The starting design is an antibody Fv that sits against a DNA-binding protein from Micromonospora, reaching it with loops from both the heavy and the light chain. The target sequence may represent a single domain of that protein.

Target: MRLVALSDIADMLGGVSRTRATEITNRATFPAPIDTVASGKVRVWDRAAVEAWIREHRPHQAQAVNPDEC

Starting design: VH: QVQLQQWGAGLLKPSETLSLTCAVYGGSVGSYDWSWIRQPPGKGLEWIGEIFPSGTTIYNPSLKSRVTMSVDTSKNQFSLKVSSVTAADTAVYFCARILESDEAMDVWGKGTTVTVSS VL: QSVLTQPPSASGTPGQRVSISCSGSSSDFARRVVWWYQQLPGTAPKLLIFMNSLRPSGVPDRFSGSKSGTSASLAISGLRSEDEADYYCAALGGLGDTTVFGTGTKVTVL

The predicted pose of the binder on its target:
Amino acid sequence: MRLVALSDIADMLGGVSRTRATEITNRATFPAPIDTVASGKVRVWDRAAVEAWIREHRPHQAQAVNPDEC
Amino acid sequence: QVQLQQWGAGLLKPSETLSLTCAVYGGSVGSYDWSWIRQPPGKGLEWIGEIFPSGTTIYNPSLKSRVTMSVDTSKNQFSLKVSSVTAADTAVYFCARILESDEAMDVWGKGTTVTVSS
Amino acid sequence: QSVLTQPPSASGTPGQRVSISCSGSSSDFARRVVWWYQQLPGTAPKLLIFMNSLRPSGVPDRFSGSKSGTSASLAISGLRSEDEADYYCAALGGLGDTTVFGTGTKVTVL
């Protein structure tokens, strides 16, 4: 299992600001954090869950080969 | 399928406030981020800003002091105000939808021509 | 504020391949994702490419995008008269909070 924090998610979204990452990760559709650390101040997520959410919430692609098969 | 319909006053005098509205059809204004973009005659695209469903906004720094964006969930609309307009604000103004995980503007309004007289 | 520079124009005859560059002036551009928009005359822009190289549904595969370091490229293969339009790249600027459009490229089909 690979864990990601808000700054990692900001990078996964294409280098977005902290403001933008905070707004996105607080959406009802965004995966719930799997844990919080630092007395509840730092949220952590499963990387695979975040990657799946990103794929589901972007423009619907034209017919493409599955990237994982490359 | 989401569609955007936009309107507002097309002719302004210097120092007036530009006010444009964009209505959302086939979707909820609360489900996506929204943007305004403008294009002066014969020139390129300029991003004005973005509003999140929470009401949080991000504006183009060159316009930030004059721009306000808002969402009206009861009318399923979002809007733009630009205060203290000058001839430099003459442009076609577009509203657009931004997808949640990407900054892609995948649905656009048809544009509203705004002219600021001299 | 970041600037995304595109050639002002590009042209080709039907069937040819046309490429449009998009160059960022800051080191931040190397880590940015690039979008491309097509604007047909008298119309609003339309999303053409997202995430550097992916096509939305309904965009023909003769449109392709790529990015390497500080430069991105849009290619149009099999050029058709309907491709005559303005093309804009876009990316996040500043600290990843703003959107910056490129200077725009007018494609002419000869």

All structures here are predicted, and every outcome comes from comparing computed interfaces, with nothing measured. Numbering runs sequentially along each chain and follows no antibody scheme. Binder residues are marked heavy or light, and all others belong to the target.

The heavy chain meets a charged stretch of the target. Heavy Glu50 and Glu103 form salt bridges with target Arg20, and heavy Asp33 does so with target Arg27. Heavy Phe52 lies against target Arg20 and Glu23, while heavy Ser54 and Thr56 hydrogen-bond to that glutamate. CDR-H3 also extends to target residues between Trp53 and Pro59. The light chain approaches target Gly15 to Ser17 with CDR-L1 and CDR-L3, and target Arg58 to Ala62 with CDR-L2 and the nearby framework.

Variant 1 combines heavy p.Glu103Gln with light p.Pro56Met. The CDR-H3 glutamate is salt-bridged to target Arg20, and the CDR-L2 proline only grazes target Pro59 to Ala62. Predicted affinity rises, and this becomes the working design, the base for further edits. Heavy Gln103 stays against target Arg20 without the charge pairing, and light Met56 settles on target Pro59. Heavy Leu99 leaves target Arg58, and light Ser57 loses its hydrogen bond to the target Gln61 backbone. The methionine's nonpolar contact may outweigh these losses, but neither edit is isolated.

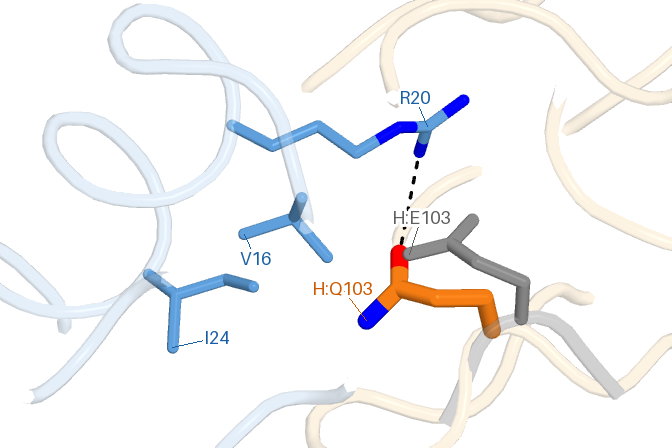
Heavy p.Glu103Gln beside target Val16, Arg20 and Ile24, with the old side chain gray, the new one orange and target residues blue. These views use one predicted model apiece and draw its polar contacts as dashes; the text follows the consensus of the predictions, so the two can differ.

Variant 2 is heavy p.Phe52Tyr, at the CDR-H2 ring resting on target Arg20 and Glu23. It is predicted to be deleterious and is dropped. Tyrosine keeps both neighbours and heavy Ile58 gains contact with target Thr19, but the backbone hydrogen bond from light Asp97 to target Arg20 disappears. The added hydroxyl may be awkward to accommodate here.

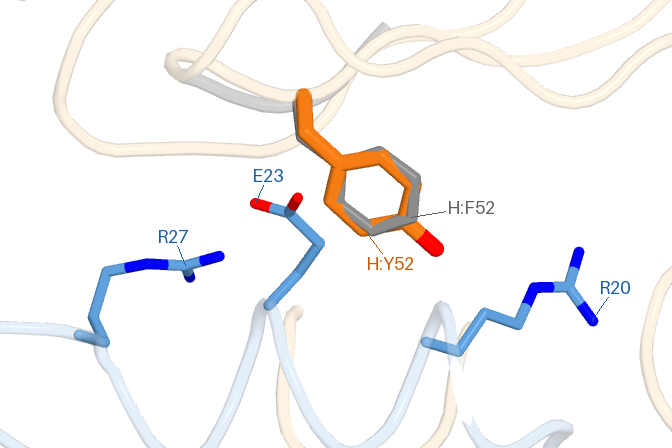
Heavy p.Phe52Tyr with target Arg20, Glu23 and Arg27.

Variant 3 carries light p.Met51Gly and p.Leu54Ile in CDR-L2, where the methionine touches target Arg58 and the leucine touches target Gln61. The pair is predicted to be neutral and is not kept. Isoleucine preserves the leucine's contact, while glycine has no stable partner, suggesting that the methionine adds little in this pose.

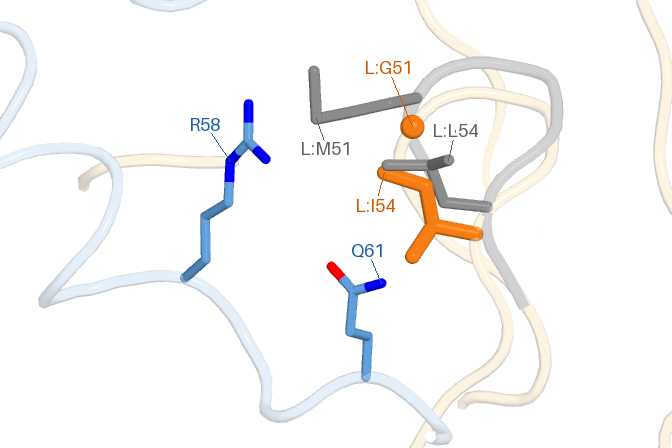
Light p.Leu54Ile and p.Met51Gly with target Arg58 and Gln61.

Variant 4 pairs heavy p.Pro53Trp with light p.Arg55Val. The CDR-H2 proline sits against target Arg27, and the CDR-L2 arginine shares a main-chain hydrogen bond with target Ala62. Predicted affinity is about the same, so the working design stands. Tryptophan covers target Asn26 and Arg27 and bonds to the target Glu23 backbone, while heavy Ser31 and Glu100 also gain contact with target Arg27. Valine retains the main-chain bond and leans on target Ala62. The added contacts bring no evident net gain.

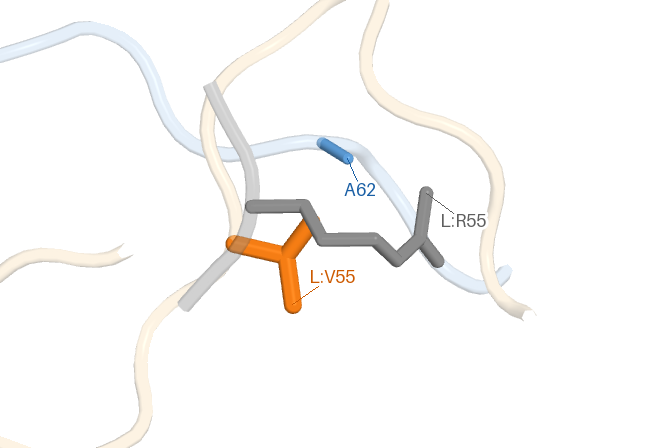
Light p.Arg55Val next to target Ala62.

Variant 5, light p.Leu95Ser, changes a CDR-L3 leucine that merely brushes target Gly15, Val16 and Ser17. The modelled interface neither improves nor deteriorates, and the edit is left out. Serine is just as marginal, although light Arg32 gains a hydrogen bond to the target Gly14 backbone. This side chain is probably too peripheral to matter much.

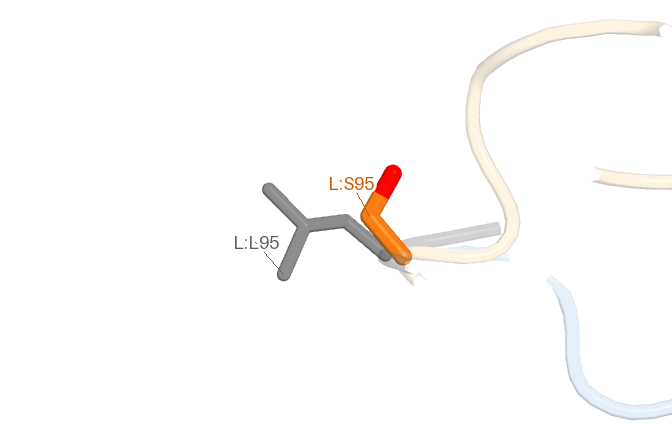
Light p.Leu95Ser, with no target residue close enough to draw.

Variant 6 is light p.Arg32His, at a CDR-L1 arginine that hydrogen-bonds to the backbone of target Gly15. It is an equivalent predicted binder, and arginine stays. Histidine makes the same bond and rests against that glycine, so a different donor apparently serves as well.

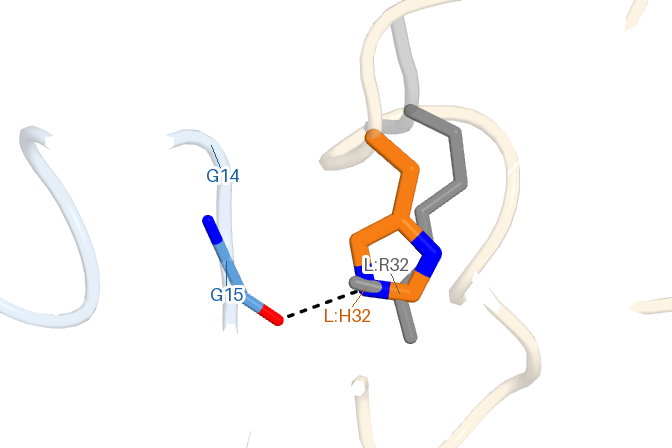
Light p.Arg32His beside target Gly14 and Gly15.

Variant 7 introduces heavy p.Ala104Met and light p.Phe50Trp. The CDR-H3 alanine scarcely reaches target Pro59, while the framework phenylalanine lies on target Arg58, Pro59 and Gln61. Predicted affinity holds level, and neither edit is retained. Methionine now meets target Pro59, and tryptophan touches target Arg58 and Ala62. Heavy Asp102 gains a salt bridge to target Arg58, but heavy Ser101 loses contact with target Trp53 and its bonds to the target Ile54 and Arg58 backbones. The larger side chains seem to trade some interactions for others.

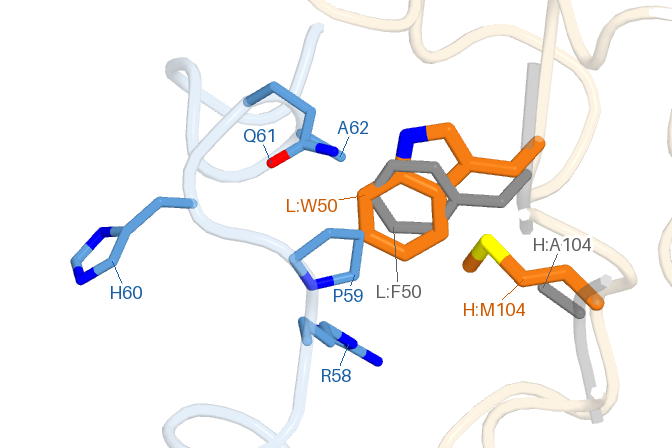
Light p.Phe50Trp and heavy p.Ala104Met along target Arg58 to Ala62.

Variant 8 is heavy p.Pro53Arg, replacing the proline against target Arg27. The modelled interface improves, and the edit enters the working design. The new arginine also lies against target Arg27, bringing like charges together, and the backbone of heavy Glu100 gains a hydrogen bond to that same residue. Nearby acids such as heavy Asp33 may offset the repulsion, and removing proline may let the loop adjust, but the contacts do not clearly explain the gain.

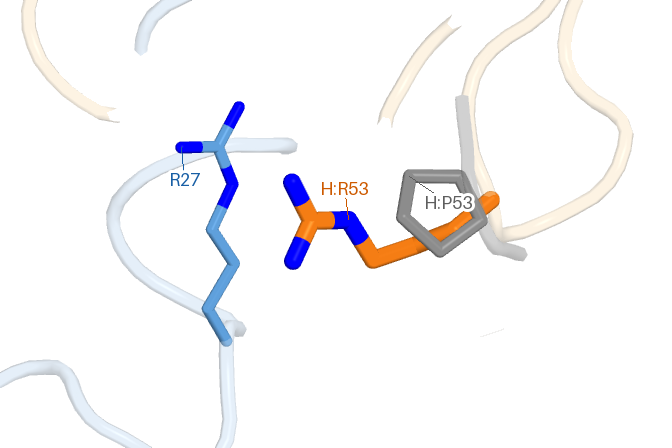
Heavy p.Pro53Arg beside target Arg27.

Variant 9 combines heavy p.Gln103Glu, a return to the starting residue, with light p.Met51Gly. The glutamine touches target Val16 and hydrogen-bonds to target Arg20, and the methionine rests on target Arg58. This is a better predicted binder, and both edits are carried forward.

The pose shifts. Heavy Glu103 lies on target Arg20 and forms a salt bridge with target Arg58, while light Gly51 only skims target His60. Heavy Asp102 meets target His60, light Arg31 pairs with target Asp11, and light Arg32 bonds to the target Gly14 backbone. Heavy Leu99, Glu100 and Ser101 give up their packing with target Pro59, His57 and Trp53, respectively. Removing the methionine may free target Arg58 for the carboxylate. That would fit the neutral result in variant 3, where this carboxylate is absent, though the edits' separate shares are unknown.

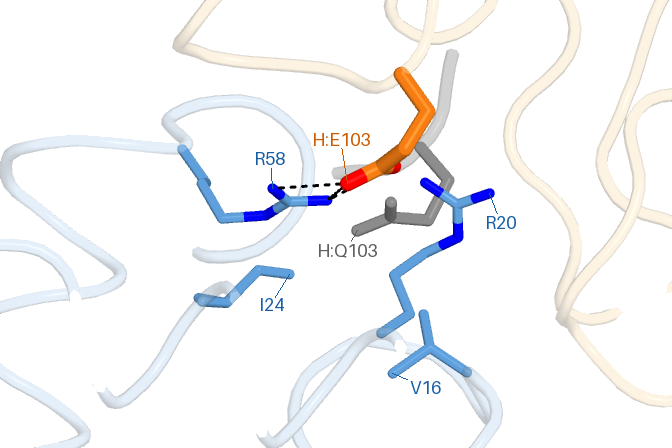
Heavy p.Gln103Glu among target Val16, Arg20, Ile24 and Arg58.

Variant 10 makes heavy p.Glu50Trp and p.Phe52Arg in CDR-H2. The glutamate is salt-bridged to target Arg20, and the phenylalanine covers target Arg20 and Glu23. Predicted affinity falls sharply, and the pair is discarded. The complex cannot be placed reliably, so new contacts are unknown. Exchanging an acid for a bulky ring while adding positive charge beside target Arg20 plausibly disrupts the site, but either edit could be responsible.

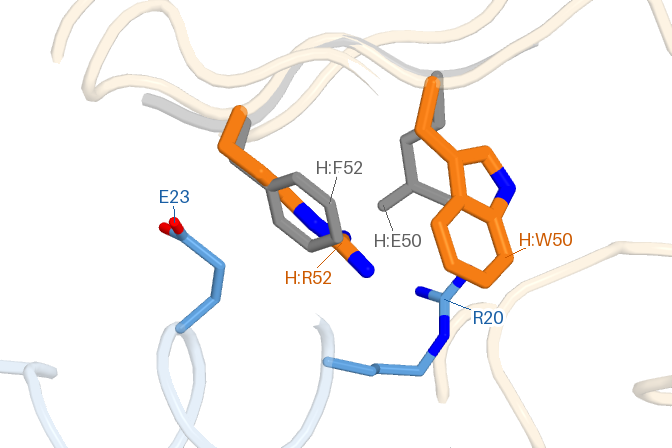
Heavy p.Phe52Arg and p.Glu50Trp laid onto the working design's pose, with target Arg20 and Glu23.

Variant 11 carries light p.Arg32Gly and p.Val33Glu in CDR-L1. The arginine bonds to the backbone at target Gly14 and Gly15, and the valine touches target His60. Together they are predicted to be neutral and are set aside. Glycine hardly reaches target Gly14, but glutamate hydrogen-bonds to target Gln61. Light Phe50 and Leu54 come against target His60, and heavy Ile58 against target Arg20. These gains may compensate for the lost bonds.

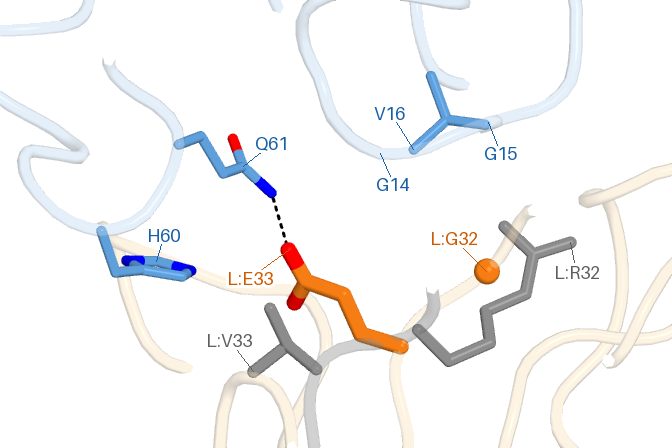
Light p.Val33Glu and p.Arg32Gly with target Gly14, Gly15, Val16, His60 and Gln61.

Variant 12 joins heavy p.Arg53Asp to heavy p.Ser101Tyr. The arginine is near target Arg27, and the CDR-H3 serine now only skirts target His57 to His60. The modelled interface deteriorates, so the working design is unchanged. Aspartate sits near the like charge of target Glu23, and tyrosine rests on target His57. Heavy Ile58 gains contact with target Arg20, but heavy Glu100 loses its salt bridge to target Arg27 and heavy Asp102 leaves target His60. Repulsion between the acids and displacement of CDR-H3 by the ring are both possible causes.

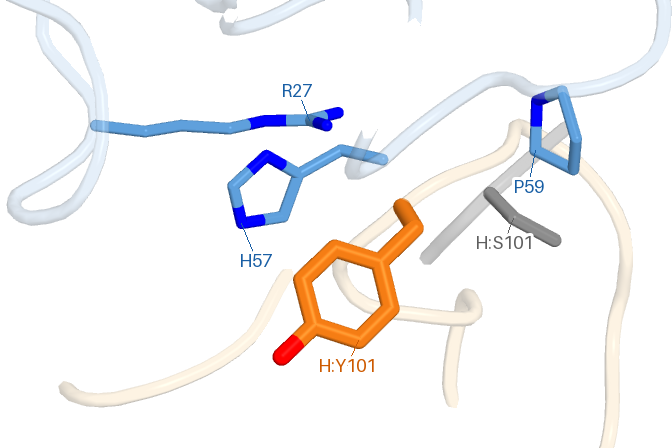
Heavy p.Ser101Tyr with target Arg27, His57 and Pro59.

Variant 13, heavy p.Ser101Arg, edits the same serine at the edge of target His57 to His60. Predicted affinity shows no clear change, and serine remains. Arginine reaches target Pro59 to no apparent advantage, suggesting that this position has room for a long, flexible side chain without needing one.

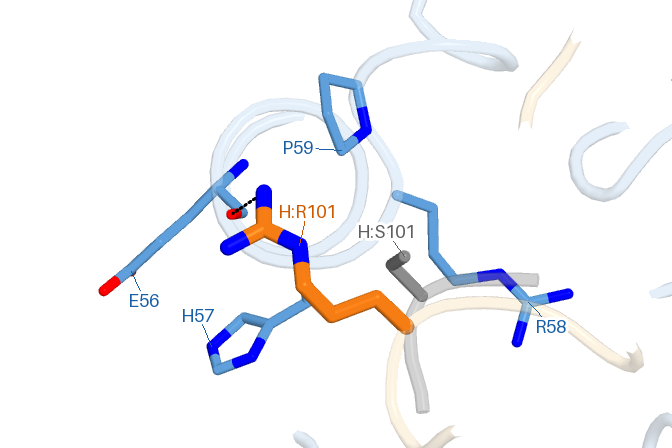
Heavy p.Ser101Arg near target Glu56, His57, Arg58 and Pro59.

Variant 14 is light p.Arg31Ser, at the CDR-L1 arginine paired with target Asp11. The edit is predicted to be neutral and is not adopted. The salt bridge is gone, and serine makes only glancing contact with target Gly14. The ion pair may be worth little, as is common where water competes for both charges.

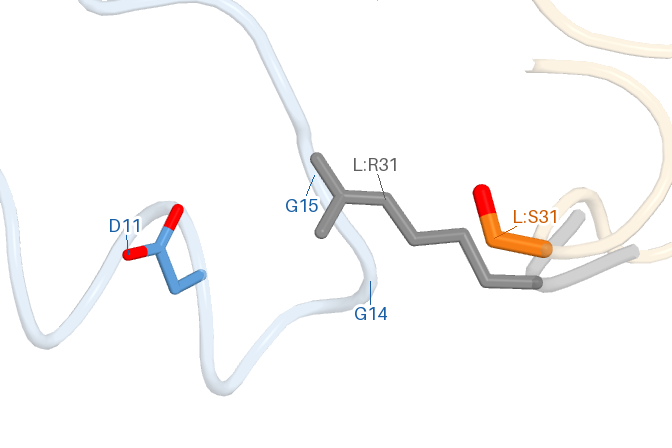
Light p.Arg31Ser with target Asp11, Gly14 and Gly15.

Variant 15, heavy p.Glu100Asp, shortens a CDR-H3 acid that holds target Arg27 through a salt bridge and a backbone hydrogen bond. The result is a comparable predicted binder, and glutamate is kept. Aspartate loses the salt bridge but lies against target Arg27, and its backbone bonds to both target Arg27 and Arg58. The heavy Ser101 backbone also bonds to target His60. Main-chain interactions may make up for the charge pairing.

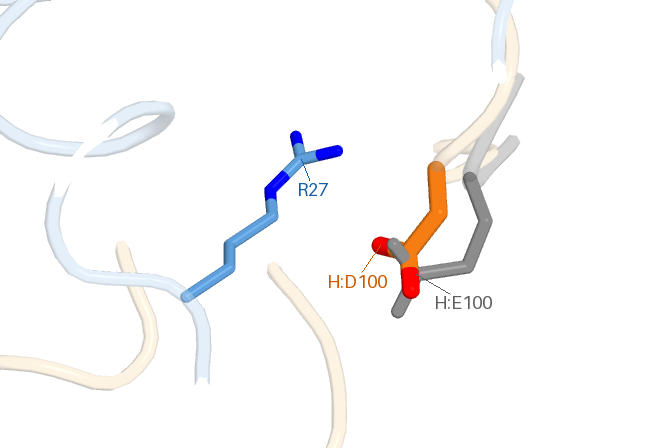
Heavy p.Glu100Asp next to target Arg27.

Variant 16 applies heavy p.Phe52Tyr in the shifted pose, where the ring still lies on target Arg20 and Glu23. Predicted affinity falls, and phenylalanine stays. Tyrosine remains against target Glu23, but its packing with target Arg20 gives way to a hydrogen bond. Together with variant 2, this suggests that the site prefers a plain nonpolar ring even when the hydroxyl finds a partner.

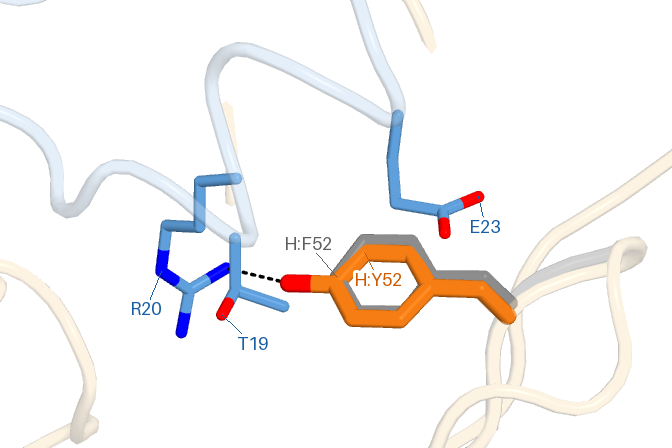
Heavy p.Phe52Tyr with target Thr19, Arg20 and Glu23.

Variant 17 combines heavy p.Arg53Ile with light p.Leu95Ser. The arginine neighbours target Arg27, and the leucine lightly brushes target Gly15 to Ser17. This is a poorer predicted binder and is dropped. Isoleucine finds no lasting contact, and serine stays peripheral. Heavy Asp33 and Glu100 lose their salt bridges to target Arg27, and heavy Glu103 leaves target Arg20, although heavy Ile58 gains that arginine and light Asp97 gains target Ser17. Since the serine edit alone is neutral in the earlier pose, the heavy edit is the likelier cause, perhaps by unsettling the acids around target Arg27.

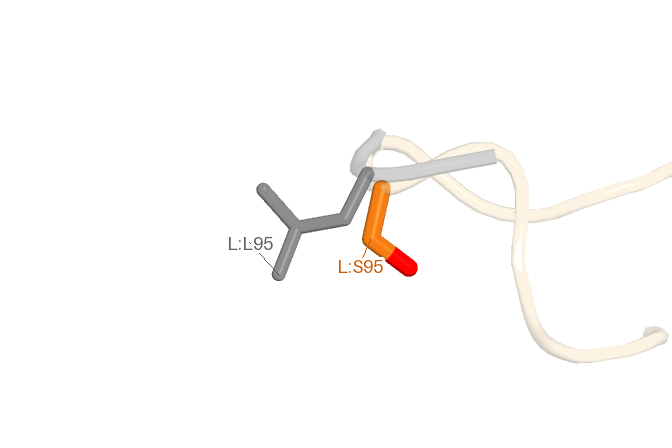
Light p.Leu95Ser, with no target residue within drawing range.

Variant 18 carries light p.Arg31Tyr and p.Asp97Glu. The arginine pairs with target Asp11, and the CDR-L3 aspartate bonds through its backbone to target Arg20. The modelled interface is about as good as before, and neither edit is taken up. Tyrosine only grazes target Gly14 and Gly15. Glutamate keeps the backbone bond and adds packing and a hydrogen bond with target Ser17, while heavy Ile58 meets target Arg20. The salt bridge to target Asp11 again appears dispensable.

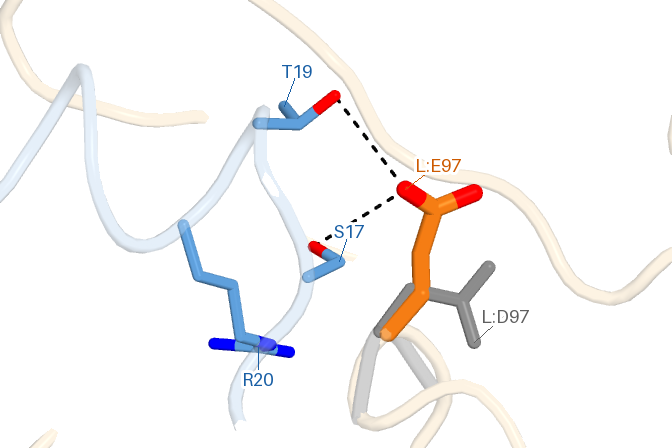
Light p.Asp97Glu beside target Ser17, Thr19 and Arg20.

The best design overall is variant 9, a far better predicted binder than the start, with a confidently modelled interface. Its net edits are heavy p.Pro53Arg, light p.Met51Gly and light p.Pro56Met, since heavy position 103 is back to glutamate.

Final design: VH: QVQLQQWGAGLLKPSETLSLTCAVYGGSVGSYDWSWIRQPPGKGLEWIGEIFRSGTTIYNPSLKSRVTMSVDTSKNQFSLKVSSVTAADTAVYFCARILESDEAMDVWGKGTTVTVSS VL: QSVLTQPPSASGTPGQRVSISCSGSSSDFARRVVWWYQQLPGTAPKLLIFGNSLRMSGVPDRFSGSKSGTSASLAISGLRSEDEADYYCAALGGLGDTTVFGTGTKVTVL

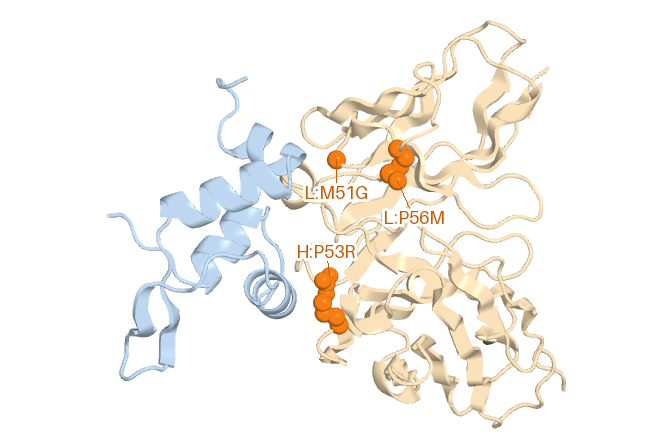
The whole final complex, with the target pale blue, the binder pale orange and side chains that differ from the start as orange spheres.

The predictions favor a binder that meets this target's arginines with acids: heavy Glu50 for target Arg20, heavy Asp33 and Glu100 for target Arg27, and heavy Glu103 for target Arg58. Aspartate serves equally at heavy 100. They favor phenylalanine at heavy 52, across target Arg20 and Glu23, and arginine at heavy 53 despite the neighbouring positive charge. The hydroxyls of heavy Ser54 and Thr56 suit target Glu23, though their importance, like that of heavy Asp33, is inferred from the structure alone.

On the light chain, glycine at 51 and methionine at 56 are each favored only as part of a pair of edits. Light Arg32 and Gly96 bond to the backbone of the target's Gly14 to Ser17 loop, while light 31, 32 and 95 and heavy 101 each tolerate a substitution. The predictions argue against tyrosine at heavy 52, probably against aspartate or isoleucine at heavy 53, and most strongly against replacing the acid and ring beside target Arg20 with bulk and positive charge. Extra contacts around the rim do not by themselves raise predicted affinity.